# Fitting a minibinder to a LysR-type helix-turn-helix domain

An exposed tryptophan beside an arginine poses a mixed chemical problem: both offer broad faces for packing, yet both carry polar groups that need partners when water is displaced. Such a pair lay on a helix of this target, an HTH lysR-type domain-containing protein from Pseudomonadota.

Target sequence: MTAKHRLKLQARIYCGDEIAMGPGKADLLEAIDHEGSISAAARVLGMSYRRAWLLVDAMNRCWKVPLVEAVAGGGRERGARVTEDGRTVLAQFRGLQARMAQLAQSEEYAALEQTLRRDPLAPKAP

Starting 66-residue minibinder: DDEGIEASSEQINGILREFAADLRADPSPEGIQETIDEAKAIYRMMSPSSKALFLERFQKVMKRFQ

In silico complex, binder last:
């Protein structure tokens, strides 16, 4: 992603009425893969513990295979891990995000940007 | 493993503080039911020992709003 947020594109994948994958869930899955627990991943992301657990529940109900599972014999601070299928789903979603980011190089966006101010005008005085 | 995700006492307390805050912000029957549904979803993922501790502490939280 660019350092300047002039074009923001986000994808969400649905399973029925539930969001099966999106930027937040992808970030959480990646953080769990790194940290080895839902709580540690939430802390790193500045995400509430409750929300992190609910997002894991949603992902595991939406996909045909679980993305996050309990660690055998674990139980202390490292009770969860991302499954191989979870890593695959994450990699495919990140690939989708990368292809979407390429739209910043589109002719359509270039045309829009030529008429876009660098900064907005100040609000009108009453 | 094999019977759920282990959650430490600190993790459980963190979740419950957040539920308590949500109940204070929306004590309606709908808000209470939403909290119960979310708690059930989390509970189902937990190991047996984590389930026992979570349920005990969750019941104490719910008592304050009944």

All structures and binding effects described here were computed, and none has been checked by experiment.

The binder met the target mainly through its N-terminal loop and first two helices. Each candidate carried swaps made in the incumbent, the best design up to that point, and was compared with it.

## 1. Q11P and I42Y

This candidate was predicted to bind far worse than the starting design. Binder Gln11 had rested on target Ser39, and binder Ile42 on target Arg50, Trp53 and Leu54. No reliable complex emerged. Proline may have disturbed the first helix, or tyrosine may have crowded the site beside the second.

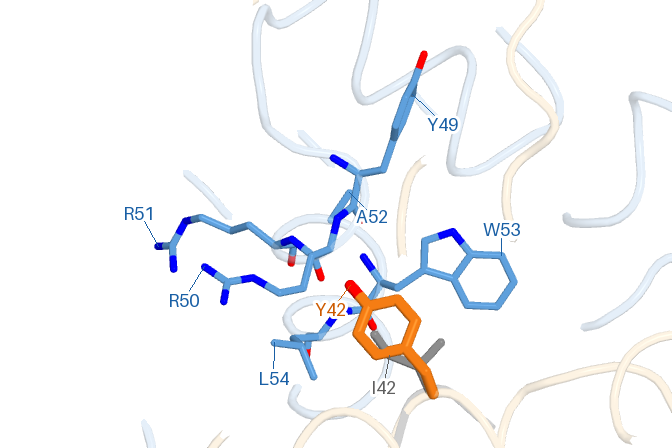
I42Y overlaid on the incumbent's pose near target Arg50, Trp53 and Leu54, with the old side chain gray, the new orange and target residues blue. These views use one predicted model apiece and draw its polar contacts as dashes; the text follows the consensus of the predictions, so the two can differ.

## 2. I15D and A41R

Predicted binding was far worse, and the binder's placement became uncertain. Its Ile15 had lain against target Tyr49, Arg50 and Trp53, where a partly buried aspartate would probably pay heavily for shedding water. Binder Ala41 had only grazed target Leu54 and Asp57, but arginine's bulk could also have contributed.

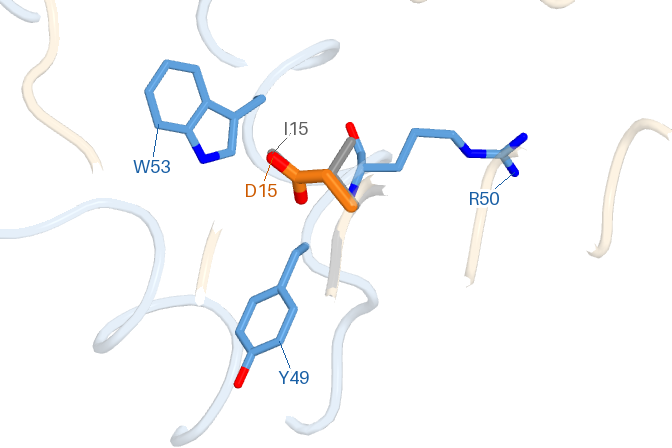
I15D in the incumbent's pose, beside target Tyr49, Arg50 and Trp53.

## 3. I5N and F19E

The pair was predicted to bind far worse. Binder Ile5 had reached from the loop to target Ile38, Trp53, Ala70 and Ala80, while binder Phe19 lay against target Arg50. Both swaps replaced nonpolar surface with polar groups, a plausible reason why no dependable arrangement was found.

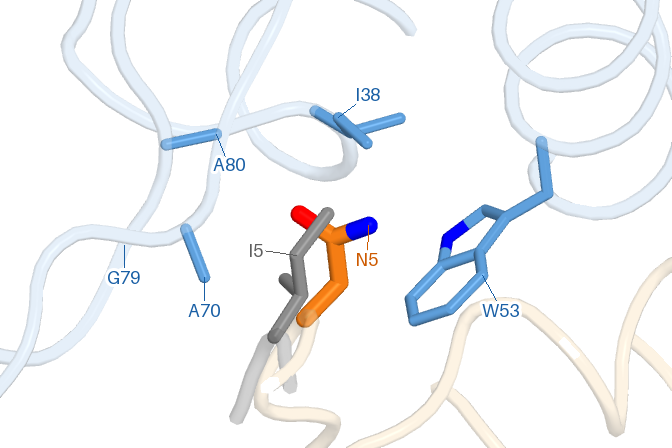
I5N among target Ile38, Trp53, Ala70 and Ala80.

## 4. D1E and G4E

These loop swaps were predicted to worsen binding, and they left the pose in doubt. Binder Asp1 had touched target Ala72, and binder Gly4 had brushed target Ala70. Such light contacts did not explain the result, although the loop may have needed glycine's flexibility.

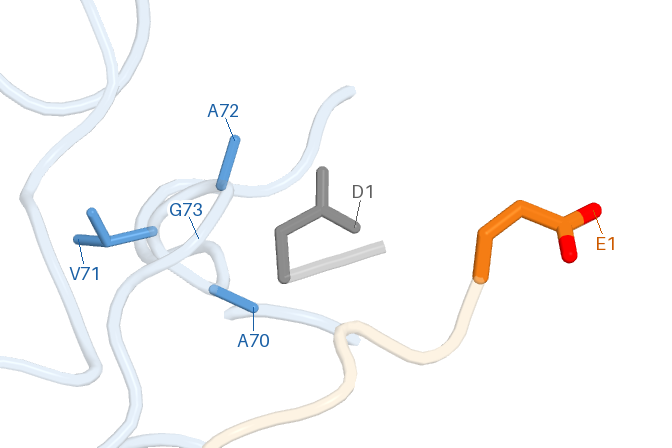
D1E overlaid on the incumbent's pose, near target Ala70 through Gly73.

## 5. E18L and F19W

The candidate was predicted to bind far worse and could not be placed with confidence. Binder Glu18 had hydrogen-bonded to the backbone of target Tyr49 and Arg50, at the start of a helix, where free amide groups welcome a carboxylate. Leucine could not accept those bonds, and tryptophan may have overfilled binder Phe19's place beside the arginine.

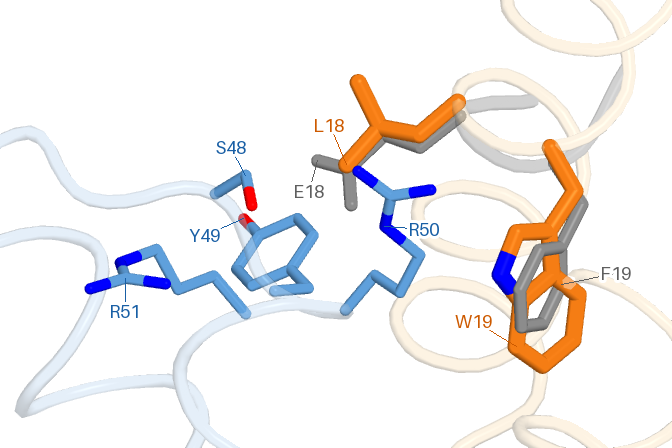
E18L and F19W in the incumbent's pose, facing target Ser48 through Arg51.

## 6. D1F and G14W

With these swaps, the design was predicted to bind worse. Binder Trp14 lay against target Arg43 and Tyr49, whereas glycine had scarcely reached the tyrosine. However, binder Phe1 kept no steady contact in place of the one with target Ala72, and binder Ile5, Ala7 and Gln11 lost touch with target Ala80, Trp53 and Ser39, respectively. The local gain apparently cost more elsewhere.

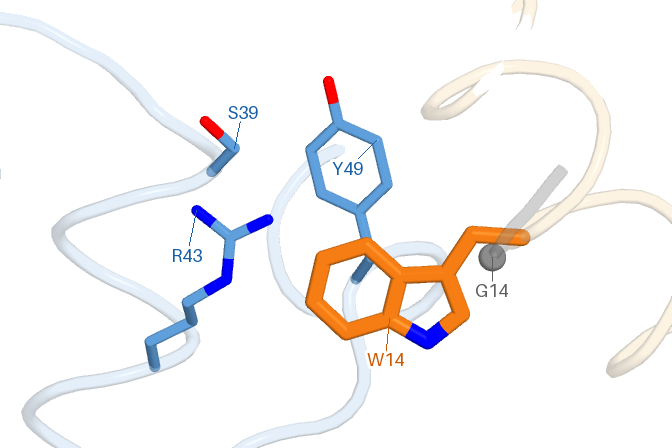
G14W beside target Ser39, Arg43 and Tyr49.

## 7. I5V and M45R

Binding was predicted to be worse, with no trustworthy pose. Valine shortened binder Ile5, perhaps underfilling its nonpolar patch. Binder Met45 had spanned target Trp53, Val56 and Asp57; arginine could in principle pair with that aspartate, but nothing established such a bridge.

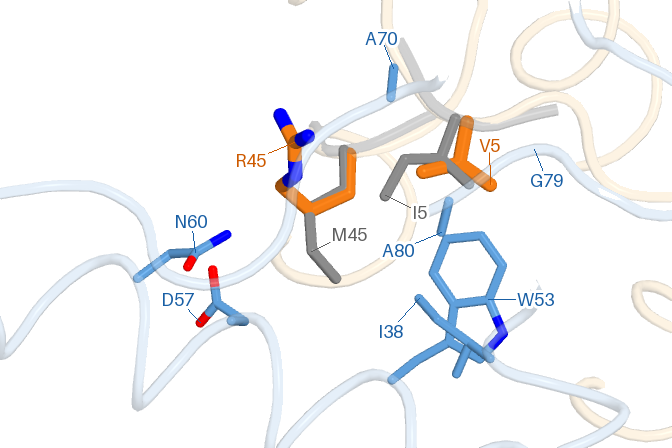
M45R and I5V overlaid on the incumbent's pose, with target Ile38, Trp53, Asp57 and Ala70.

## 8. E18D and M45K

This combination was predicted to bind far worse, and its geometry was unresolved. Aspartate kept binder Glu18's charge but may have been too short to reach the target backbone. Lysine, meanwhile, put a charge where binder Met45 had covered target Trp53 and Val56.

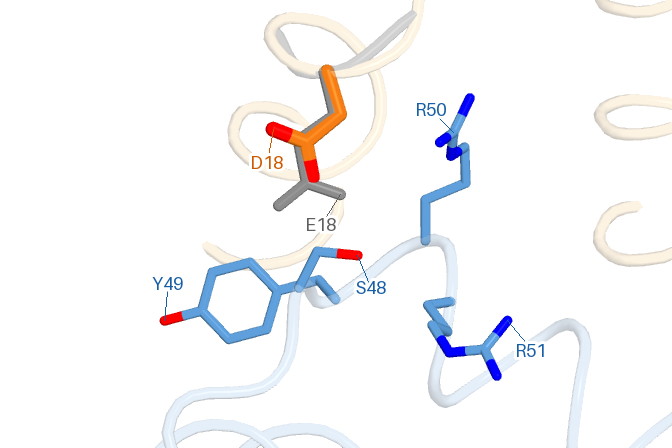
E18D in the incumbent's pose, near target Ser48, Tyr49 and Arg50.

## 9. I15H and E38I

Far worse binding was predicted, without a credible complex. Histidine brought a polar ring to binder Ile15's seat by target Tyr49 and Trp53. Binder Glu38 had formed a salt bridge with target Arg50 and touched target Leu54; isoleucine offered the arginine no polar partner. Either change could have been responsible.

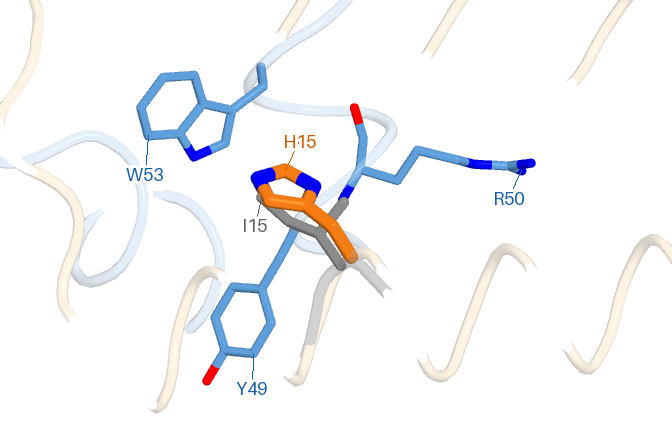
I15H overlaid on the incumbent's pose, among target Tyr49, Arg50 and Trp53.

## 10. A7Y and M45F

The two aromatic swaps were predicted to make binding far worse. Binder Ala7 and Met45 had both touched target Trp53. Rigid rings may not have fitted where a methyl group and a flexible chain had, although the new contacts could not be determined.

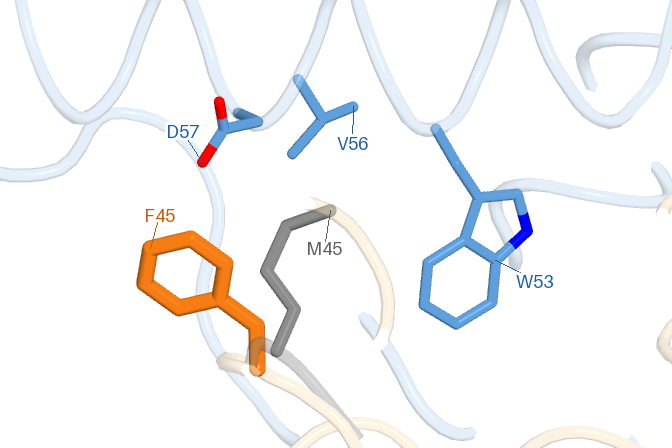
M45F in the incumbent's pose, beside target Trp53, Val56 and Asp57.

## 11. G4Q and M45Q

This candidate was predicted to bind far worse and found no convincing position. Glutamine resembled binder Met45 in length, but its amide was probably a poorer cover for target Trp53 and Val56. Replacing binder Gly4, near target Ala70, may also have restricted the loop.

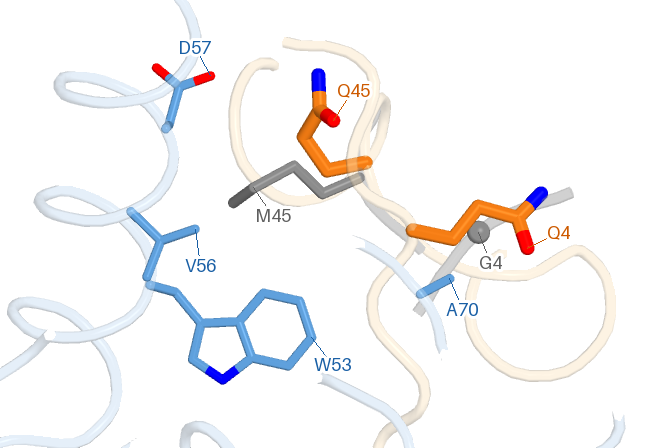
M45Q and G4Q overlaid on the incumbent's pose, with target Trp53, Val56, Asp57 and Ala70.

## 12. E18H and F19W

The prediction was for far worse binding, with an uncertain interface. Histidine lacked the negative charge that binder Glu18 had presented to the backbone of target Tyr49 and Arg50. Because candidate 5 also carried F19W, the larger ring beside that arginine could equally have explained both results.

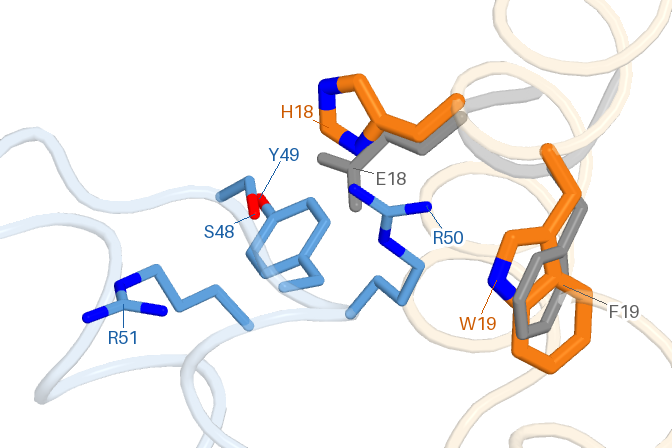
E18H and F19W in the incumbent's pose, next to target Ser48 through Arg51.

## 13. E6Y and I15K

The design was predicted to bind far worse and had no settled orientation. Binder Glu6 had touched only target Gly75. Lysine seemed the likelier cause, since it replaced binder Ile15's nonpolar surface with a positive charge next to target Arg50, but the swaps were not separated.

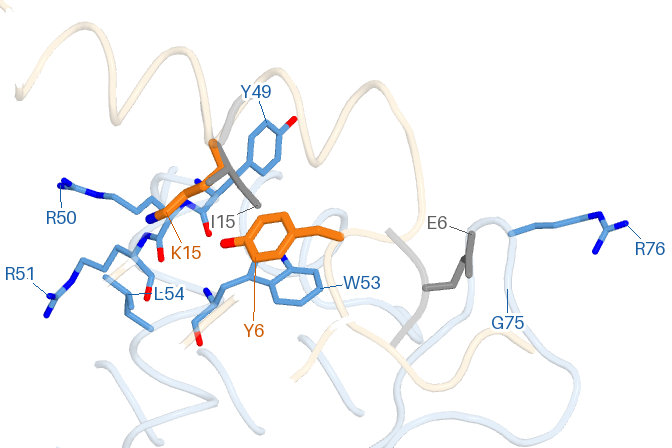
I15K and E6Y overlaid on the incumbent's pose, with target Tyr49, Arg50, Trp53, Gly75 and Arg76.

## 14. E38R and M46L

Here predicted binding was far worse, and no firm contacts could be assigned. Reversing binder Glu38's charge would be expected to turn its attraction to target Arg50 into repulsion. Branched leucine may also have fitted target Trp53 less well than binder Met46 had.

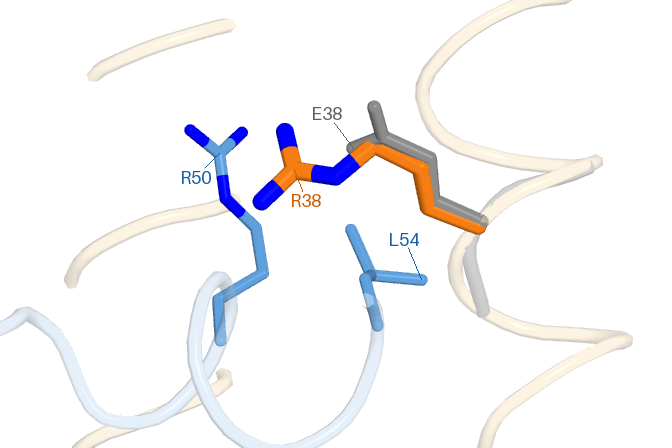
E38R in the incumbent's pose, near target Arg50 and Leu54.

## 15. G14S and E38Q

This candidate was predicted to bind far better. Binder Ser14 settled against target Tyr49, which glycine had hardly reached, and may also have steadied the first helix. Binder Gln38 stayed against target Leu54 and exchanged the salt bridge to target Arg50 for a hydrogen bond. With binder Asp22 already paired to that arginine, a neutral amide may have been cheaper to bury.

Elsewhere, binder Gln11 gained contact with target Tyr49, while binder Ile15 lost contact with target Trp53. Binder Glu18 now hydrogen-bonded to target Ser48 instead of simply resting on it, and released the backbone of target Arg50. Neither swap could be credited alone; both passed into the new incumbent.

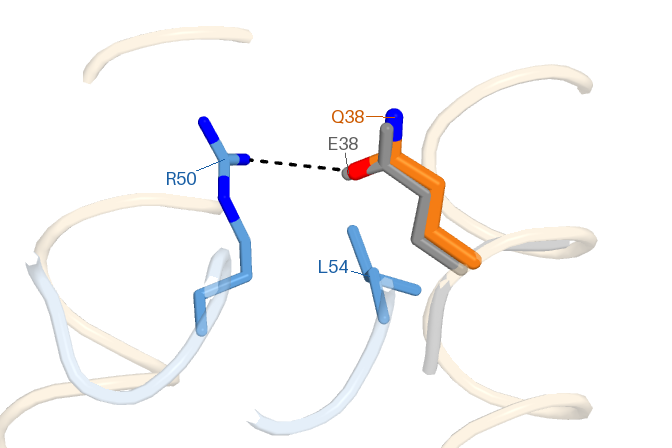
E38Q beside target Arg50 and Leu54.

## 16. E6P and Q11E

Against the new incumbent, this pair was predicted to bind better. Binder Glu6 had by then lain against target Arg76; proline kept that contact, added target Gly79 and perhaps stiffened the binder's loop. Binder Glu11 still touched target Ser39 and Tyr49, but traded glutamine's hydrogen bond to the serine for packing and a hydrogen bond with target Trp53, whose indole NH suits a carboxylate. Both swaps were carried forward, their separate shares unknown.

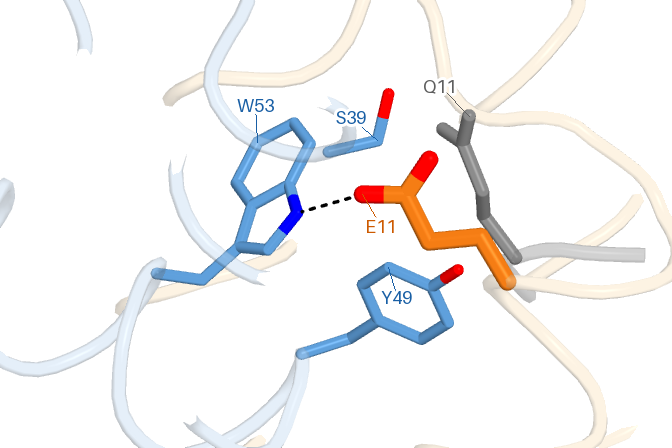
Q11E among target Ser39, Tyr49 and Trp53.

## 17. Q38H and I42E

These swaps were predicted to leave binding far worse, and no reliable model of the complex resulted. Glutamate put a charge where binder Ile42 had covered target Trp53 and Leu54, probably an expensive burial. Histidine may also have failed to reproduce binder Gln38's hydrogen bond to target Arg50.

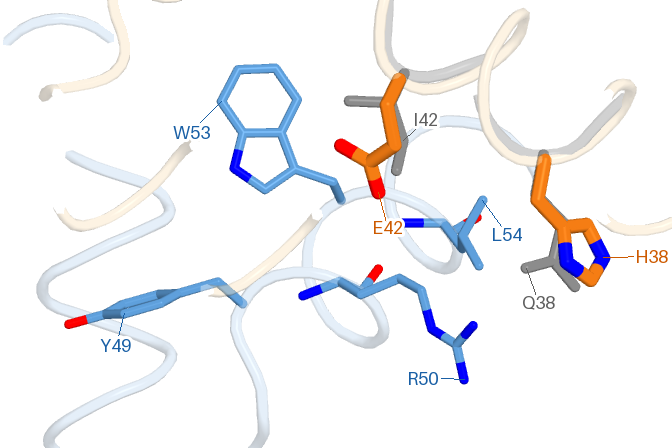
I42E and Q38H overlaid on the incumbent's pose, with target Arg50, Trp53 and Leu54.

## 18. I15L and I42R

The candidate was predicted to bind far worse, with its placement unclear. Arginine was probably too long and polar for binder Ile42's site on target Trp53 and Leu54. In the incumbent, binder Ile15 touched target Tyr49, Arg50 and, once again, Trp53, so leucine's different branching could also have mattered.

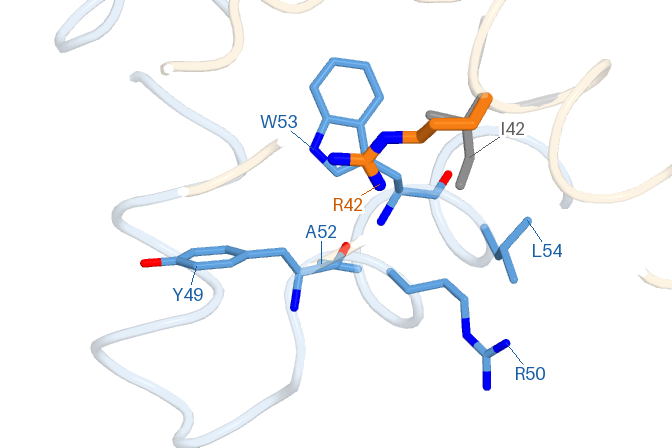
I42R in the incumbent's pose, near target Arg50, Trp53 and Leu54.

## What the target asked of a binder

The best design was candidate 16, carrying E6P, Q11E, G14S and E38Q. It was predicted to bind far better than the start, with a confidently modelled interface.

Final sequence: DDEGIPASSEEINSILREFAADLRADPSPEGIQETIDQAKAIYRMMSPSSKALFLERFQKVMKRFQ

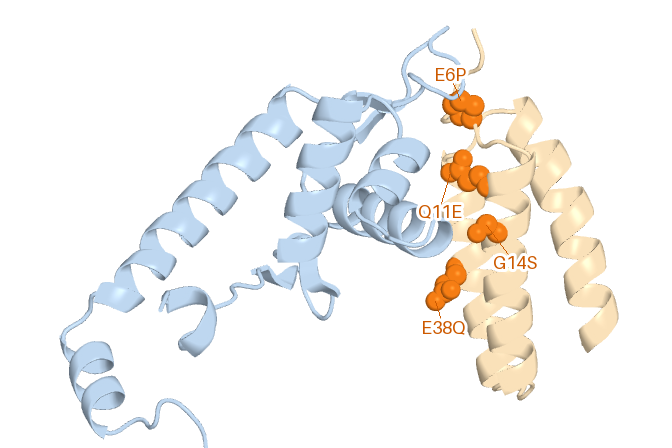
The final complex, with the target pale blue, the binder pale orange and the E6P, Q11E, G14S and E38Q side chains as orange spheres.

The predictions favored a close nonpolar collar around target Trp53, formed by binder Ile5, Ala7, Ile15, Ile42, Met45 and Met46, with binder Glu11 accepting the indole's hydrogen bond. Around target Arg50 they favored packing from binder Phe19, salt bridges from binder Glu18 and Asp22, and a neutral amide at binder position 38. At the edges, the binder's compact Pro6 and Ser14 met the target's loop and Tyr49, respectively. Binder Arg44, never varied, paired with target Asp57 but sat near the like charge of target Arg61.

The predictions disfavored candidates that put charged, polar or aromatic side chains into the collar, replaced binder Gly4, Glu18 or Phe19, or aimed a positive charge at target Arg50. Because swaps always came in pairs, these position-by-position preferences remained inferences. Overall, the models favored keeping the nonpolar core intact and making modest adjustments around its rim.